# Mutations in a minibinder against Brachyspira CheX

The target was the chemotaxis protein CheX from Brachyspira.

Target sequence: MFDLDVVNAFSKGTVVILKSYFNSNVGKGSIKIHRNANHVGGVIVFIGINGDLSGRLMFNMSKATAFKLASALNMESITVIDDMFISTIKEFVNMVAGSAINELSTKHIDLDMTPPAILMSDQLSMLERENDQILSICYKTELGEIFMNLIIFNQTPS

Starting binder sequence: DSKILLYEDENGLKFYLDYEDKELIAKDTNGDIIATEDVDDLDLDSEEFKEALKFFVEIAESHFL

Predicted structure:
Amino acid sequence: MFDLDVVNAFSKGTVVILKSYFNSNVGKGSIKIHRNANHVGGVIVFIGINGDLSGRLMFNMSKATAFKLASALNMESITVIDDMFISTIKEFVNMVAGSAINELSTKHIDLDMTPPAILMSDQLSMLERENDQILSICYKTELGEIFMNLIIFNQTPS
Amino acid sequence: DSKILLYEDENGLKFYLDYEDKELIAKDTNGDIIATEDVDDLDLDSEEFKEALKFFVEIAESHFL
């Protein structure tokens, strides 16, 4: 089951980073809490979360939205998938995770992050363990829709 | 209609159970769906369901208020 402080830290981190690079409000889209599989496409960037809990933070967006995000973060036009694009999209997830981890540290929840990974696919089903919940939040931005997905792995309590 | 209104908060957010689709649904004052959660079994008296509903209400209110 998700901890509200953890969900809020990652949600706040996402909003803070998005607002830092765009002069418009980040629109609040829907929340979906579901299991089994995430059906995604376009650009997928994710990072592992470890420490007092284990999980994954993943962002999914269209290629068009990803180019706009990368361009905004670099303050220059990025229109091809190259090393600059990839490193910029990876840095986005690093910044969100870093923001959330810093906030959670003040609440005595100590987390670490893995290096980020990026995938590009027209269609991909990311399968999770049957008992692991996926919390998905849609953020509506001037760049398009950006989906934050948080998975917290169940740990055997005993 | 397979939706049952379970709770309406002080800000007008409405929380439904859709027993055919087995999901919780939160709607804003305009009737737009702002959150959903899959549920396994529909034992409304279970502590598991009550805790799931409590968390669902809290996350929807925290995100949209």
């Amino acid at each position: 089951m998700f901890d509200l402080d953890v969900v809020n830290a990652f949600s706040k981190g996402t909003v803070v980073i998005l607002k830092s690079y765009f002069n418009s409000n980040v629109g609040k889209g829907s929340i979906k809490i579901h299991r089994n599989a995430n059906h995604v496409g376009g650009v997928i960037v994710f990072i592992g979360i470890n420490g007092d809990l284990s999980g994954r933070l993943m962002f999914n967006m269209s290629k068009a939205t990803a180019f706009k995000l990368a361009s905004a973060l670099n303050m220059e036009s990025i229109t091809v998938i190259d090393d600059m694009f990839i490193s910029t999209i990876k840095e986005f997830v690093n910044m969100v995770a870093g923001s959330a981890i810093n906030e959670l540290s003040t609440k005595h929840i100590d987390l670490d992050m893995t290096p980020p990974a990026i995938l590009m696919s027209d269609q991909l089903s990311m399968l999770e363990r049957e008992n692991d919940q996926i919390l998905s939040i849609c953020y509506k931005t001037e760049l398009g829709e950006i989906f934050m997905n948080l998975i917290i792995f169940n740990q055997t309590p005993s | 209609d397979s939706k049952i209104l379970l709770y309406e908060d002080e800000n007008g957010l409405k929380f439904y159970l859709d027993y055919e689709d087995k999901e919780l649904i939160a709607k804003d004052t305009n009737g737009d769906i702002i959150a959903t959660e899959d549920v396994d079994d529909l034992d409304l008296d279970s502590e598991e369901f009550k805790e799931a509903l409590k968390f669902f209400v809290e996350i929807a209110e925290s995100h949209f208020l």

All structures and binding effects described here were predicted by a model, and experiments might show otherwise.

## The binder's helix and fourth strand

The first candidate carried I34A/F55A/E58D, in the binder's fourth strand and helix. The starting design had no reliable placement on CheX, so the old residues had no assignable contacts. Predicted affinity fell. The candidate could not be placed either, leaving the loss structurally unexplained.

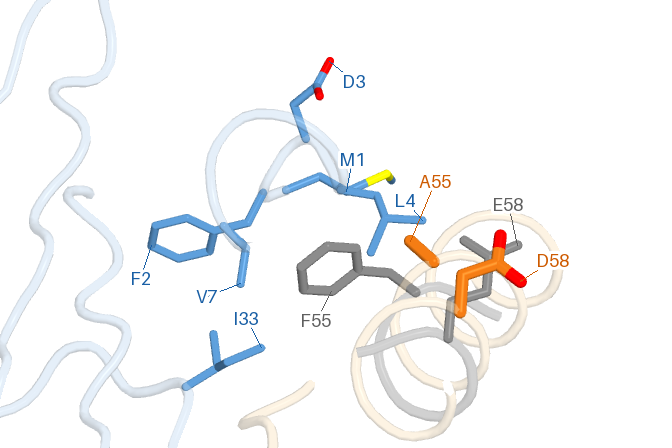
F55A and E58D near target M1, F2, L4 and I33, with old side chains in gray, new ones in orange and target residues in blue. Here and below, any dashes link polar atoms that lie close in one sampled model; a bond that most other predictions lack is treated as absent in the text.

F49L/I59L/H63Q changed three helix residues of the starting design, again with no known partners. Predicted affinity rose sharply, and this candidate became the parent. In the now well-defined complex, binder L59 rested against target L4 and I31. Binder Q63 hydrogen-bonded to target N8, S11 and K28 and also touched I31, while binder L49 made no lasting contact. A hydrophobic anchor beside a polar network plausibly fixed the helix in place, although no mutation was tested alone.

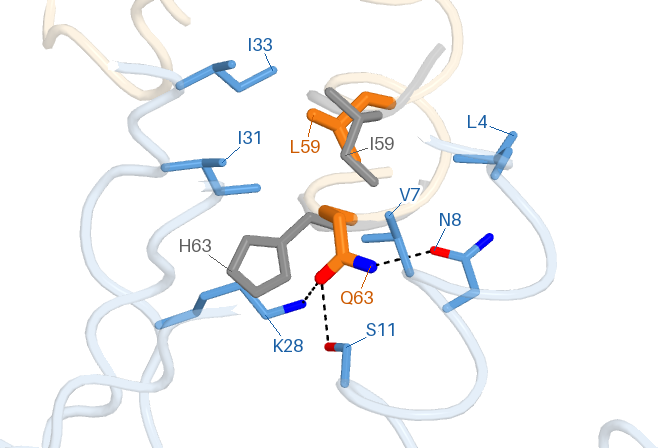
H63Q and I59L with target L4, N8, S11, K28 and I31.

Next came I34Q/A35S/E58D. In the parent, I34 paired its backbone with target I31, A35 lay against that same residue, and E58 grazed target L4. Computed binding went down steeply, and the candidate had no dependable binding mode. More polar side chains may have suited the strand poorly beside the hydrophobic target I31.

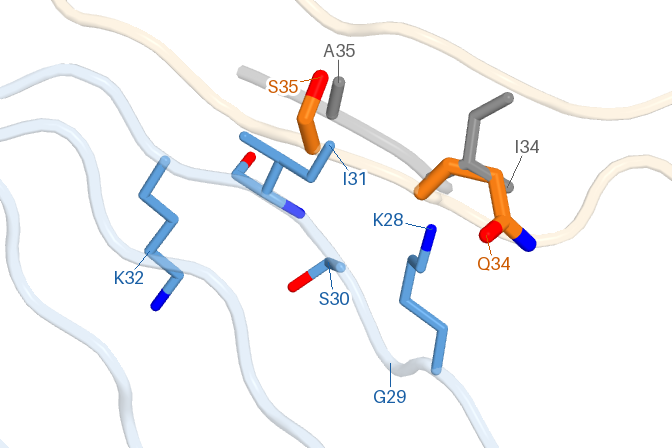
I34Q and A35S laid onto the parent's pose, near target S30, I31 and K32.

I34T/E37V/Q63T altered the backbone-paired I34, the E37 side chain lying on target I33, and the glutamine bonded to target N8, S11 and K28. Predicted affinity was far lower, with no trustworthy complex. Threonine was probably too short to reproduce glutamine's hydrogen bonds, though the strand mutations may also have contributed.

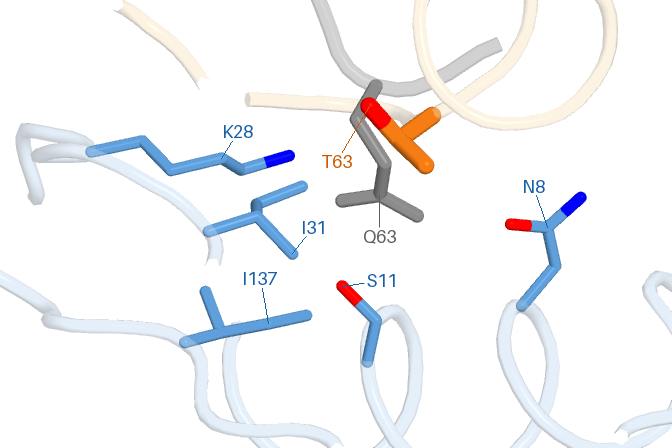
Q63T laid onto the parent's pose, with target N8, S11, K28 and I31.

## The strand pairing and the helix end

In D32N/D38E/L65D, only D38 had engaged the target, pairing with the backbone of its I33 and touching its H34. Predicted affinity was essentially unchanged, and the parent was kept. Binder E38 preserved those contacts and added a hydrogen bond to the backbone of target R35, whose salt bridge moved from binder D41 to D40. Binder N32 and D65 stayed out of the interface.

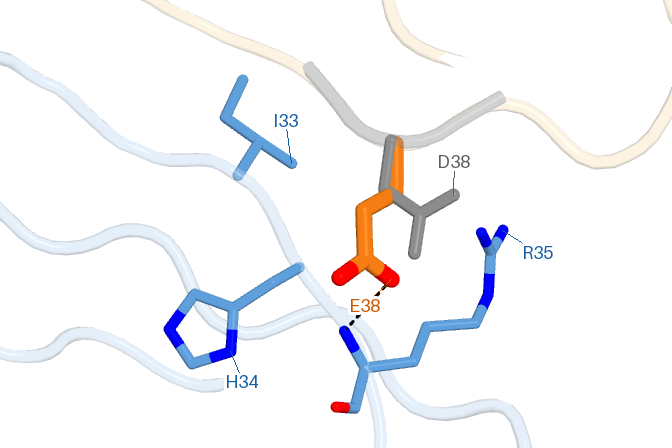
D38E beside target I33, H34 and R35.

I34R/E37A/F64Y replaced the strand residues that met target I31 and I33, along with F64, which covered target K28, G29 and I31 from the helix end. Computed binding went far down, and no reliable contacts could be assigned. Alanine probably gave up packing against target I33, and the tyrosine hydroxyl may have fitted poorly, but neither effect was separable from that of I34R.

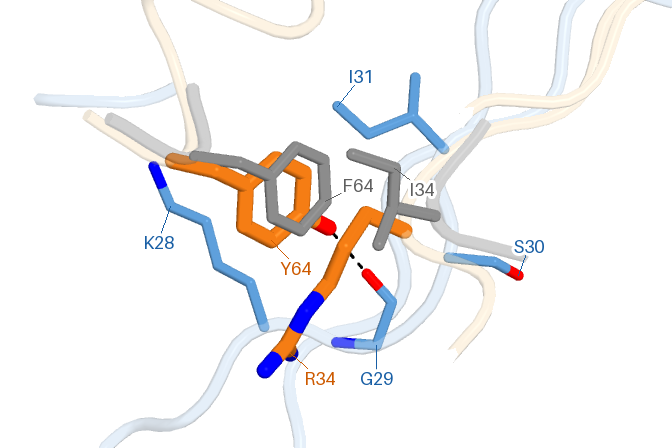
F64Y and I34R with target K28, G29, S30 and I31.

The candidate I34V/D38L/D41N changed two backbone-paired residues and the aspartate that formed a salt bridge with target R35. Predicted affinity was lower. The pairing survived, L38 leaned on target H34 and R35, and binder T36 gained a hydrogen bond to target H34. Binder D40 took over the salt bridge, while A35 lost contact with target I31. That loss, or the reduced negative charge near target R35, may have outweighed the gains.

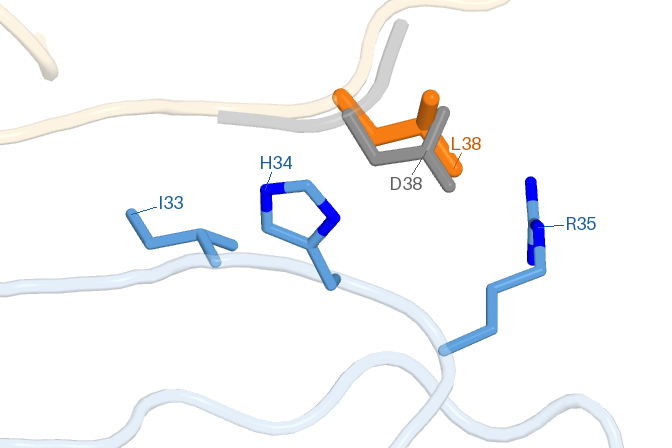
D38L beside target I33, H34 and R35.

D40A/L59F/F64T combined a loop position lacking stable contacts with two helix residues: L59, against target L4 and I31, and F64, against target K28, G29 and I31. Predicted affinity fell a long way, and the binder lost its defined position. Phenylalanine may have crowded the space that leucine filled, while threonine offered much less surface than the ring it replaced.

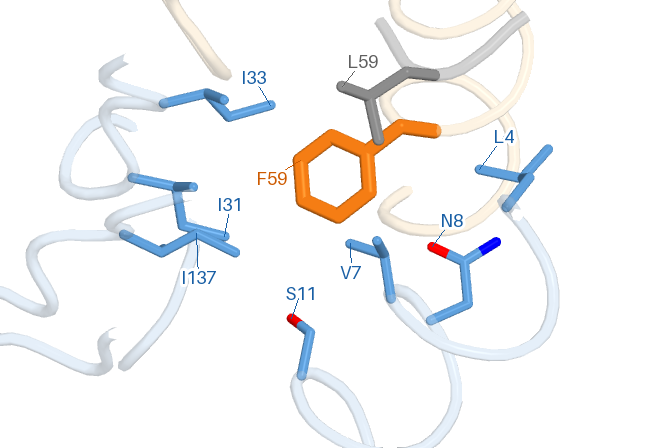
L59F among target L4, V7, N8, I31 and I33.

A35V/D41F/L59K replaced the alanine against target I31, the aspartate paired with target R35, and the leucine touching target L4 and I31. The result was a much lower predicted affinity and no settled complex. Burying a charged lysine among hydrophobic side chains was a likely cost, although the other mutations could have added to it.

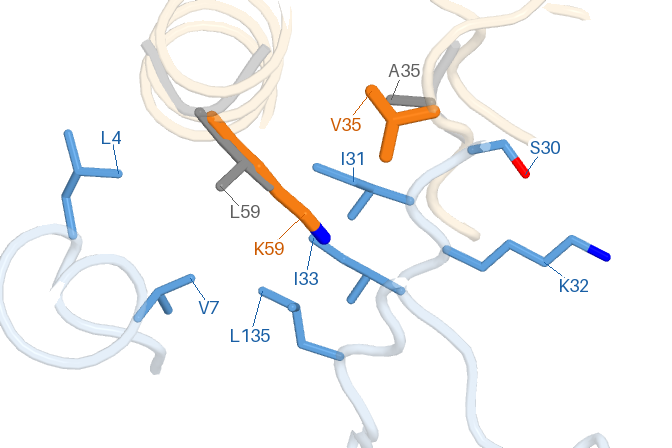
L59K and A35V laid onto the parent's pose, near target L4, V7, I31 and I33.

D38W/F55R/F64L changed D38, next to target H34, and two helix phenylalanines. F55 had contacted target F2, L4 and I33, and F64 target K28, G29 and I31. Computed binding went down heavily, leaving the interface unresolved. Arginine seemed a poor match for the nonpolar surroundings of position 55, but its share of the loss was unknown.

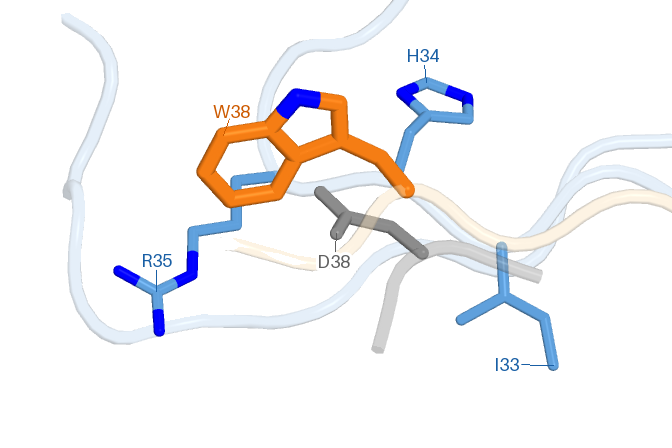
D38W beside target I33, H34 and R35.

I34V/D38V/F64I put beta-branched side chains at the positions paired with target I31 and I33, and in place of the ring over target K28, G29 and I31. Predicted affinity was far lower. Both valines kept the backbone pairing, and the salt bridge to target R35 shifted to binder D40, but I64 no longer held any contact. Lost packing at the helix end was therefore the most visible likely cause.

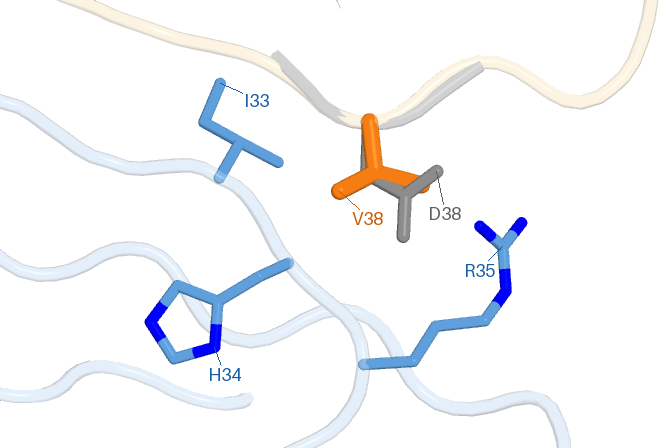
D38V with target I33, H34 and R35.

In T36Y/E37T/F64M, the old T36 had shared backbone hydrogen bonds with target I31 and I33, E37 had rested on target I33, and F64 had covered the patch around target G29. Predicted affinity fell markedly, with no credible placement. Flexible methionine may have replaced the flat ring poorly, and a bulky tyrosine could have disturbed the middle of the strand pairing.

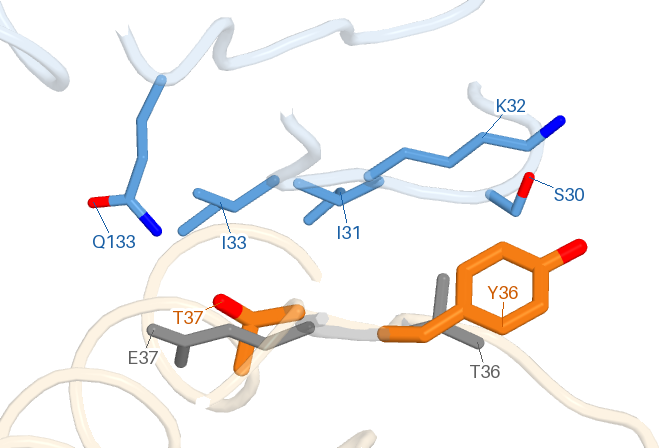
T36Y and E37T near target I31, K32, I33 and Q133.

A35F/T36L/F55V enlarged two strand residues adjoining target I31 and shortened the side chain that met target F2, L4 and I33. Computed binding went down sharply. No dependable structure emerged, but crowding at position 35 and an underfilled contact at 55 were both plausible.

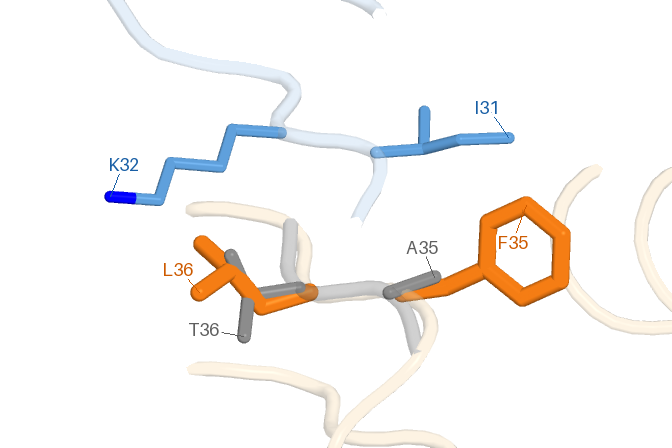
T36L and A35F laid onto the parent's pose, beside target I31 and K32.

## Around target M1 and R35

The candidate D38E/L44P/E51R changed D38, which adjoined target I33 and H34, and two residues with no persistent contacts. Predicted affinity rose, and this became the parent. E38 again added a hydrogen bond to the backbone of target R35, and binder D40 replaced D41 in the salt bridge. Binder R51 brushed target M1, while P44 remained off the interface. Because D38E had appeared earlier without a net gain, the benefit may have come from proline stiffening the loop or from the charge reversal at 51.

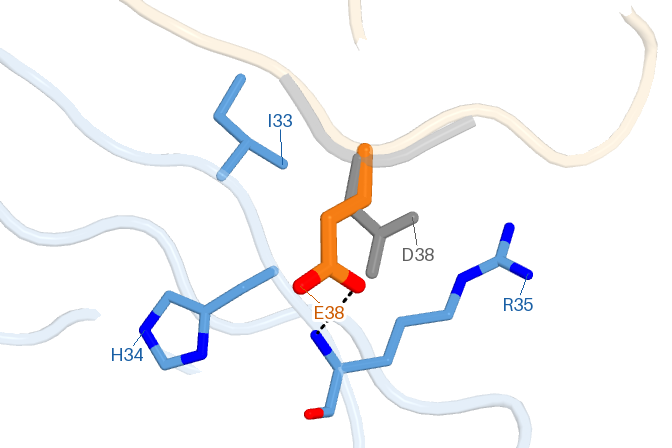
D38E next to target I33, H34 and R35.

E37F/A52N/A60V replaced the glutamate lying on target I33 and two helix alanines without regular partners. Computed binding went up, and all three mutations were carried forward. F37 lay against target I33, N52 lightly touched target M1, and binder T36 gained a hydrogen bond to target H34. An aromatic ring probably suited the isoleucine better than a charged side chain had, though E37F was not tested alone.

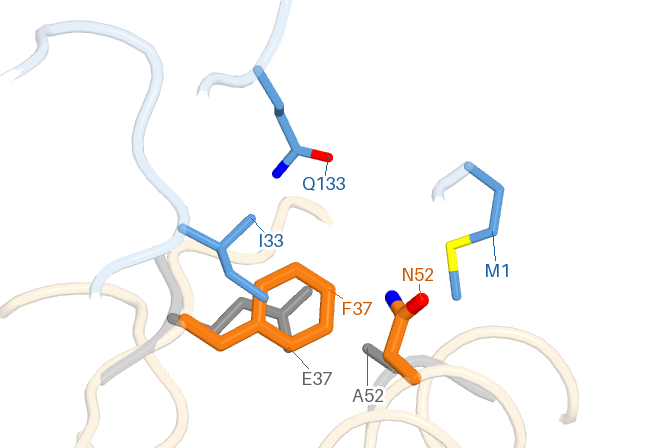
E37F and A52N with target M1, I33 and Q133.

## The helix face and the periphery

E23K/I34V/L59A altered a residue grazing target H34, one paired with target I31, and the leucine against target L4 and I31. Predicted affinity was much lower than the parent's. V34 kept its backbone bond, but A59 only skimmed the leucine's partners. Binder K23 made no lasting contact, and T36 lost its bond to target H34. The small alanine likely left a gap that a regained contact between binder F55 and target I33 could not offset.

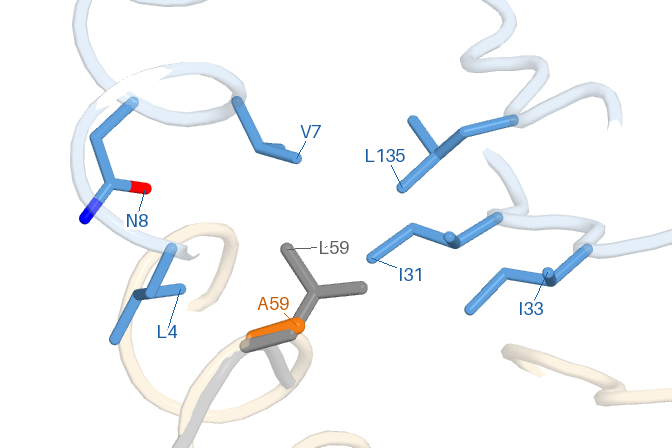
L59A among target L4, V7, I31 and I33.

Of the residues changed in D1S/L17V/S62D, only S62 had a target partner, hydrogen-bonding to N8. Computed binding stayed about level, and the parent was retained. D62 kept that bond and the other two positions remained uninvolved, suggesting that either small polar residue could serve at 62.

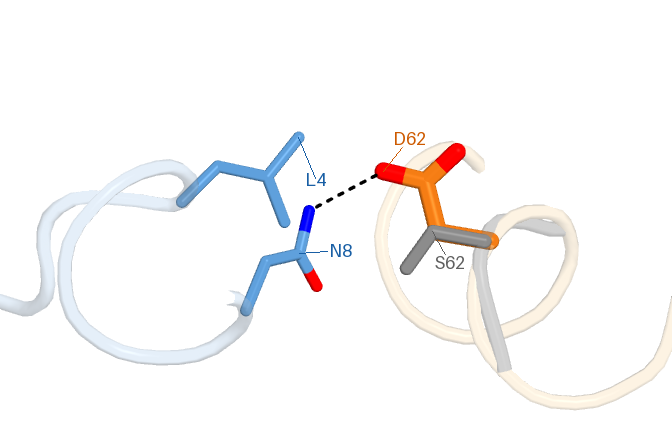
S62D near target L4 and N8.

E8T/I33V/L42V changed three binder residues that had no sustained contact with CheX. Predicted affinity hardly moved, so the mutations were not kept. The new residues also stayed clear of the target, which probably explained the tolerance, although binder L59 lost its contact with target I31.

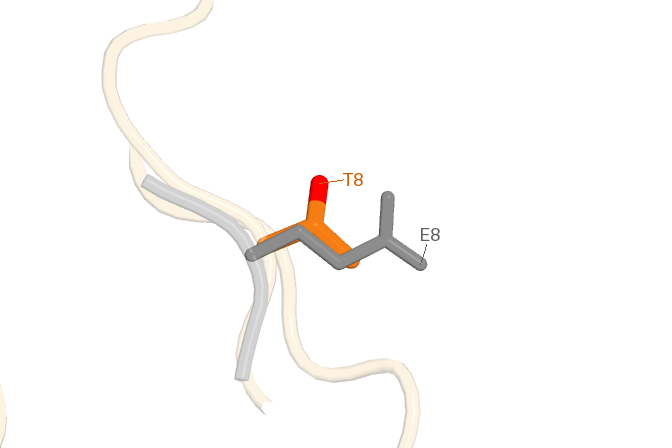
Binder mutation E8T, with no target residue close enough to be drawn.

In E23Q/E38Y/F55L, the old E23 had grazed target H34, E38 had engaged target I33, H34 and R35, and F55 had sat against target M1, F2 and L4. Predicted affinity fell steeply, and the binder could no longer be placed reliably. Loss of the ring at 55, of the acidic side chain at 38, or of both may have been responsible.

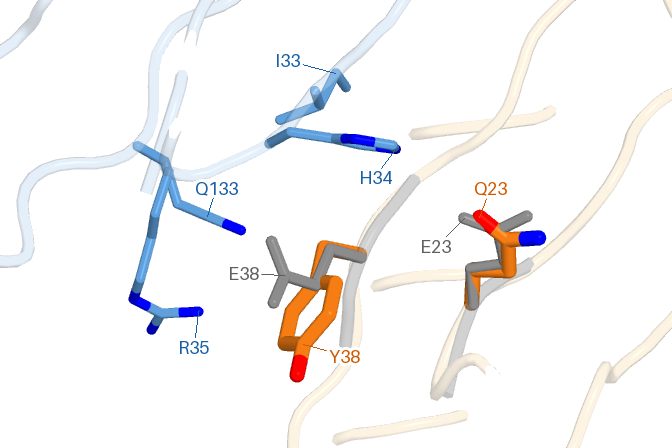
E38Y and E23Q laid onto the parent's pose, with target I33, H34, R35 and Q133.

## The whole interface

The best design combined F49L/I59L/H63Q, D38E/L44P/E51R and E37F/A52N/A60V. Its predicted affinity was far higher than that of the starting design, and its interface was modelled with confidence.

Final binder sequence: DSKILLYEDENGLKFYLDYEDKELIAKDTNGDIIATFEVDDLDPDSEELKRNLKFFVELVESQFL

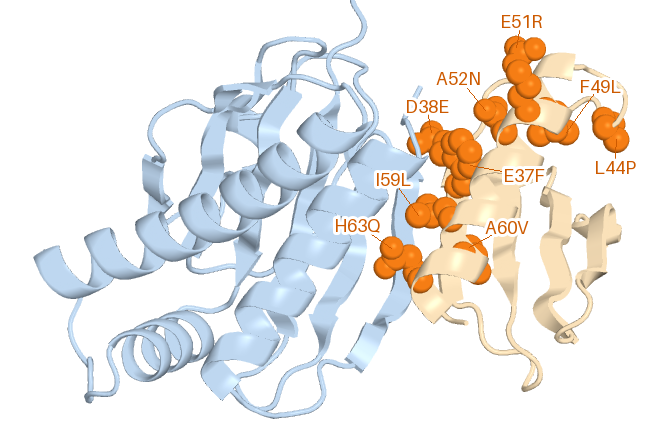
The final complex, with the target in pale blue, the binder in pale orange and side chains that differ from the start as orange spheres.

The predictions favored a binder that paired a strand with the target's I31–I33 segment and laid a helix across the neighboring hydrophobic surface. On the binder strand, I34, T36 and E38 supplied the backbone hydrogen bonds, with a small A35 against target I31 and an aromatic F37 against target I33. Acidic residues at 38 and in the following loop suited target R35.

On the binder helix, the preferred residues were phenylalanine at 55 for target M1, F2 and L4, leucine at 59 for target L4 and I31, and phenylalanine at 64 for target K28 and I31. Glutamine at 63 reached target N8, S11 and K28, and either serine or aspartate at 62 served target N8.

Because mutations always came in groups, these preferences remained inferences. Within that limit, the predictions argued against replacing binder I34, F55 or F64, even conservatively, and against a much smaller, bulkier or charged residue at 59. They also disfavored shortening Q63, enlarging positions 35 and 36, and placing a hydrophobic or aromatic side chain at 38.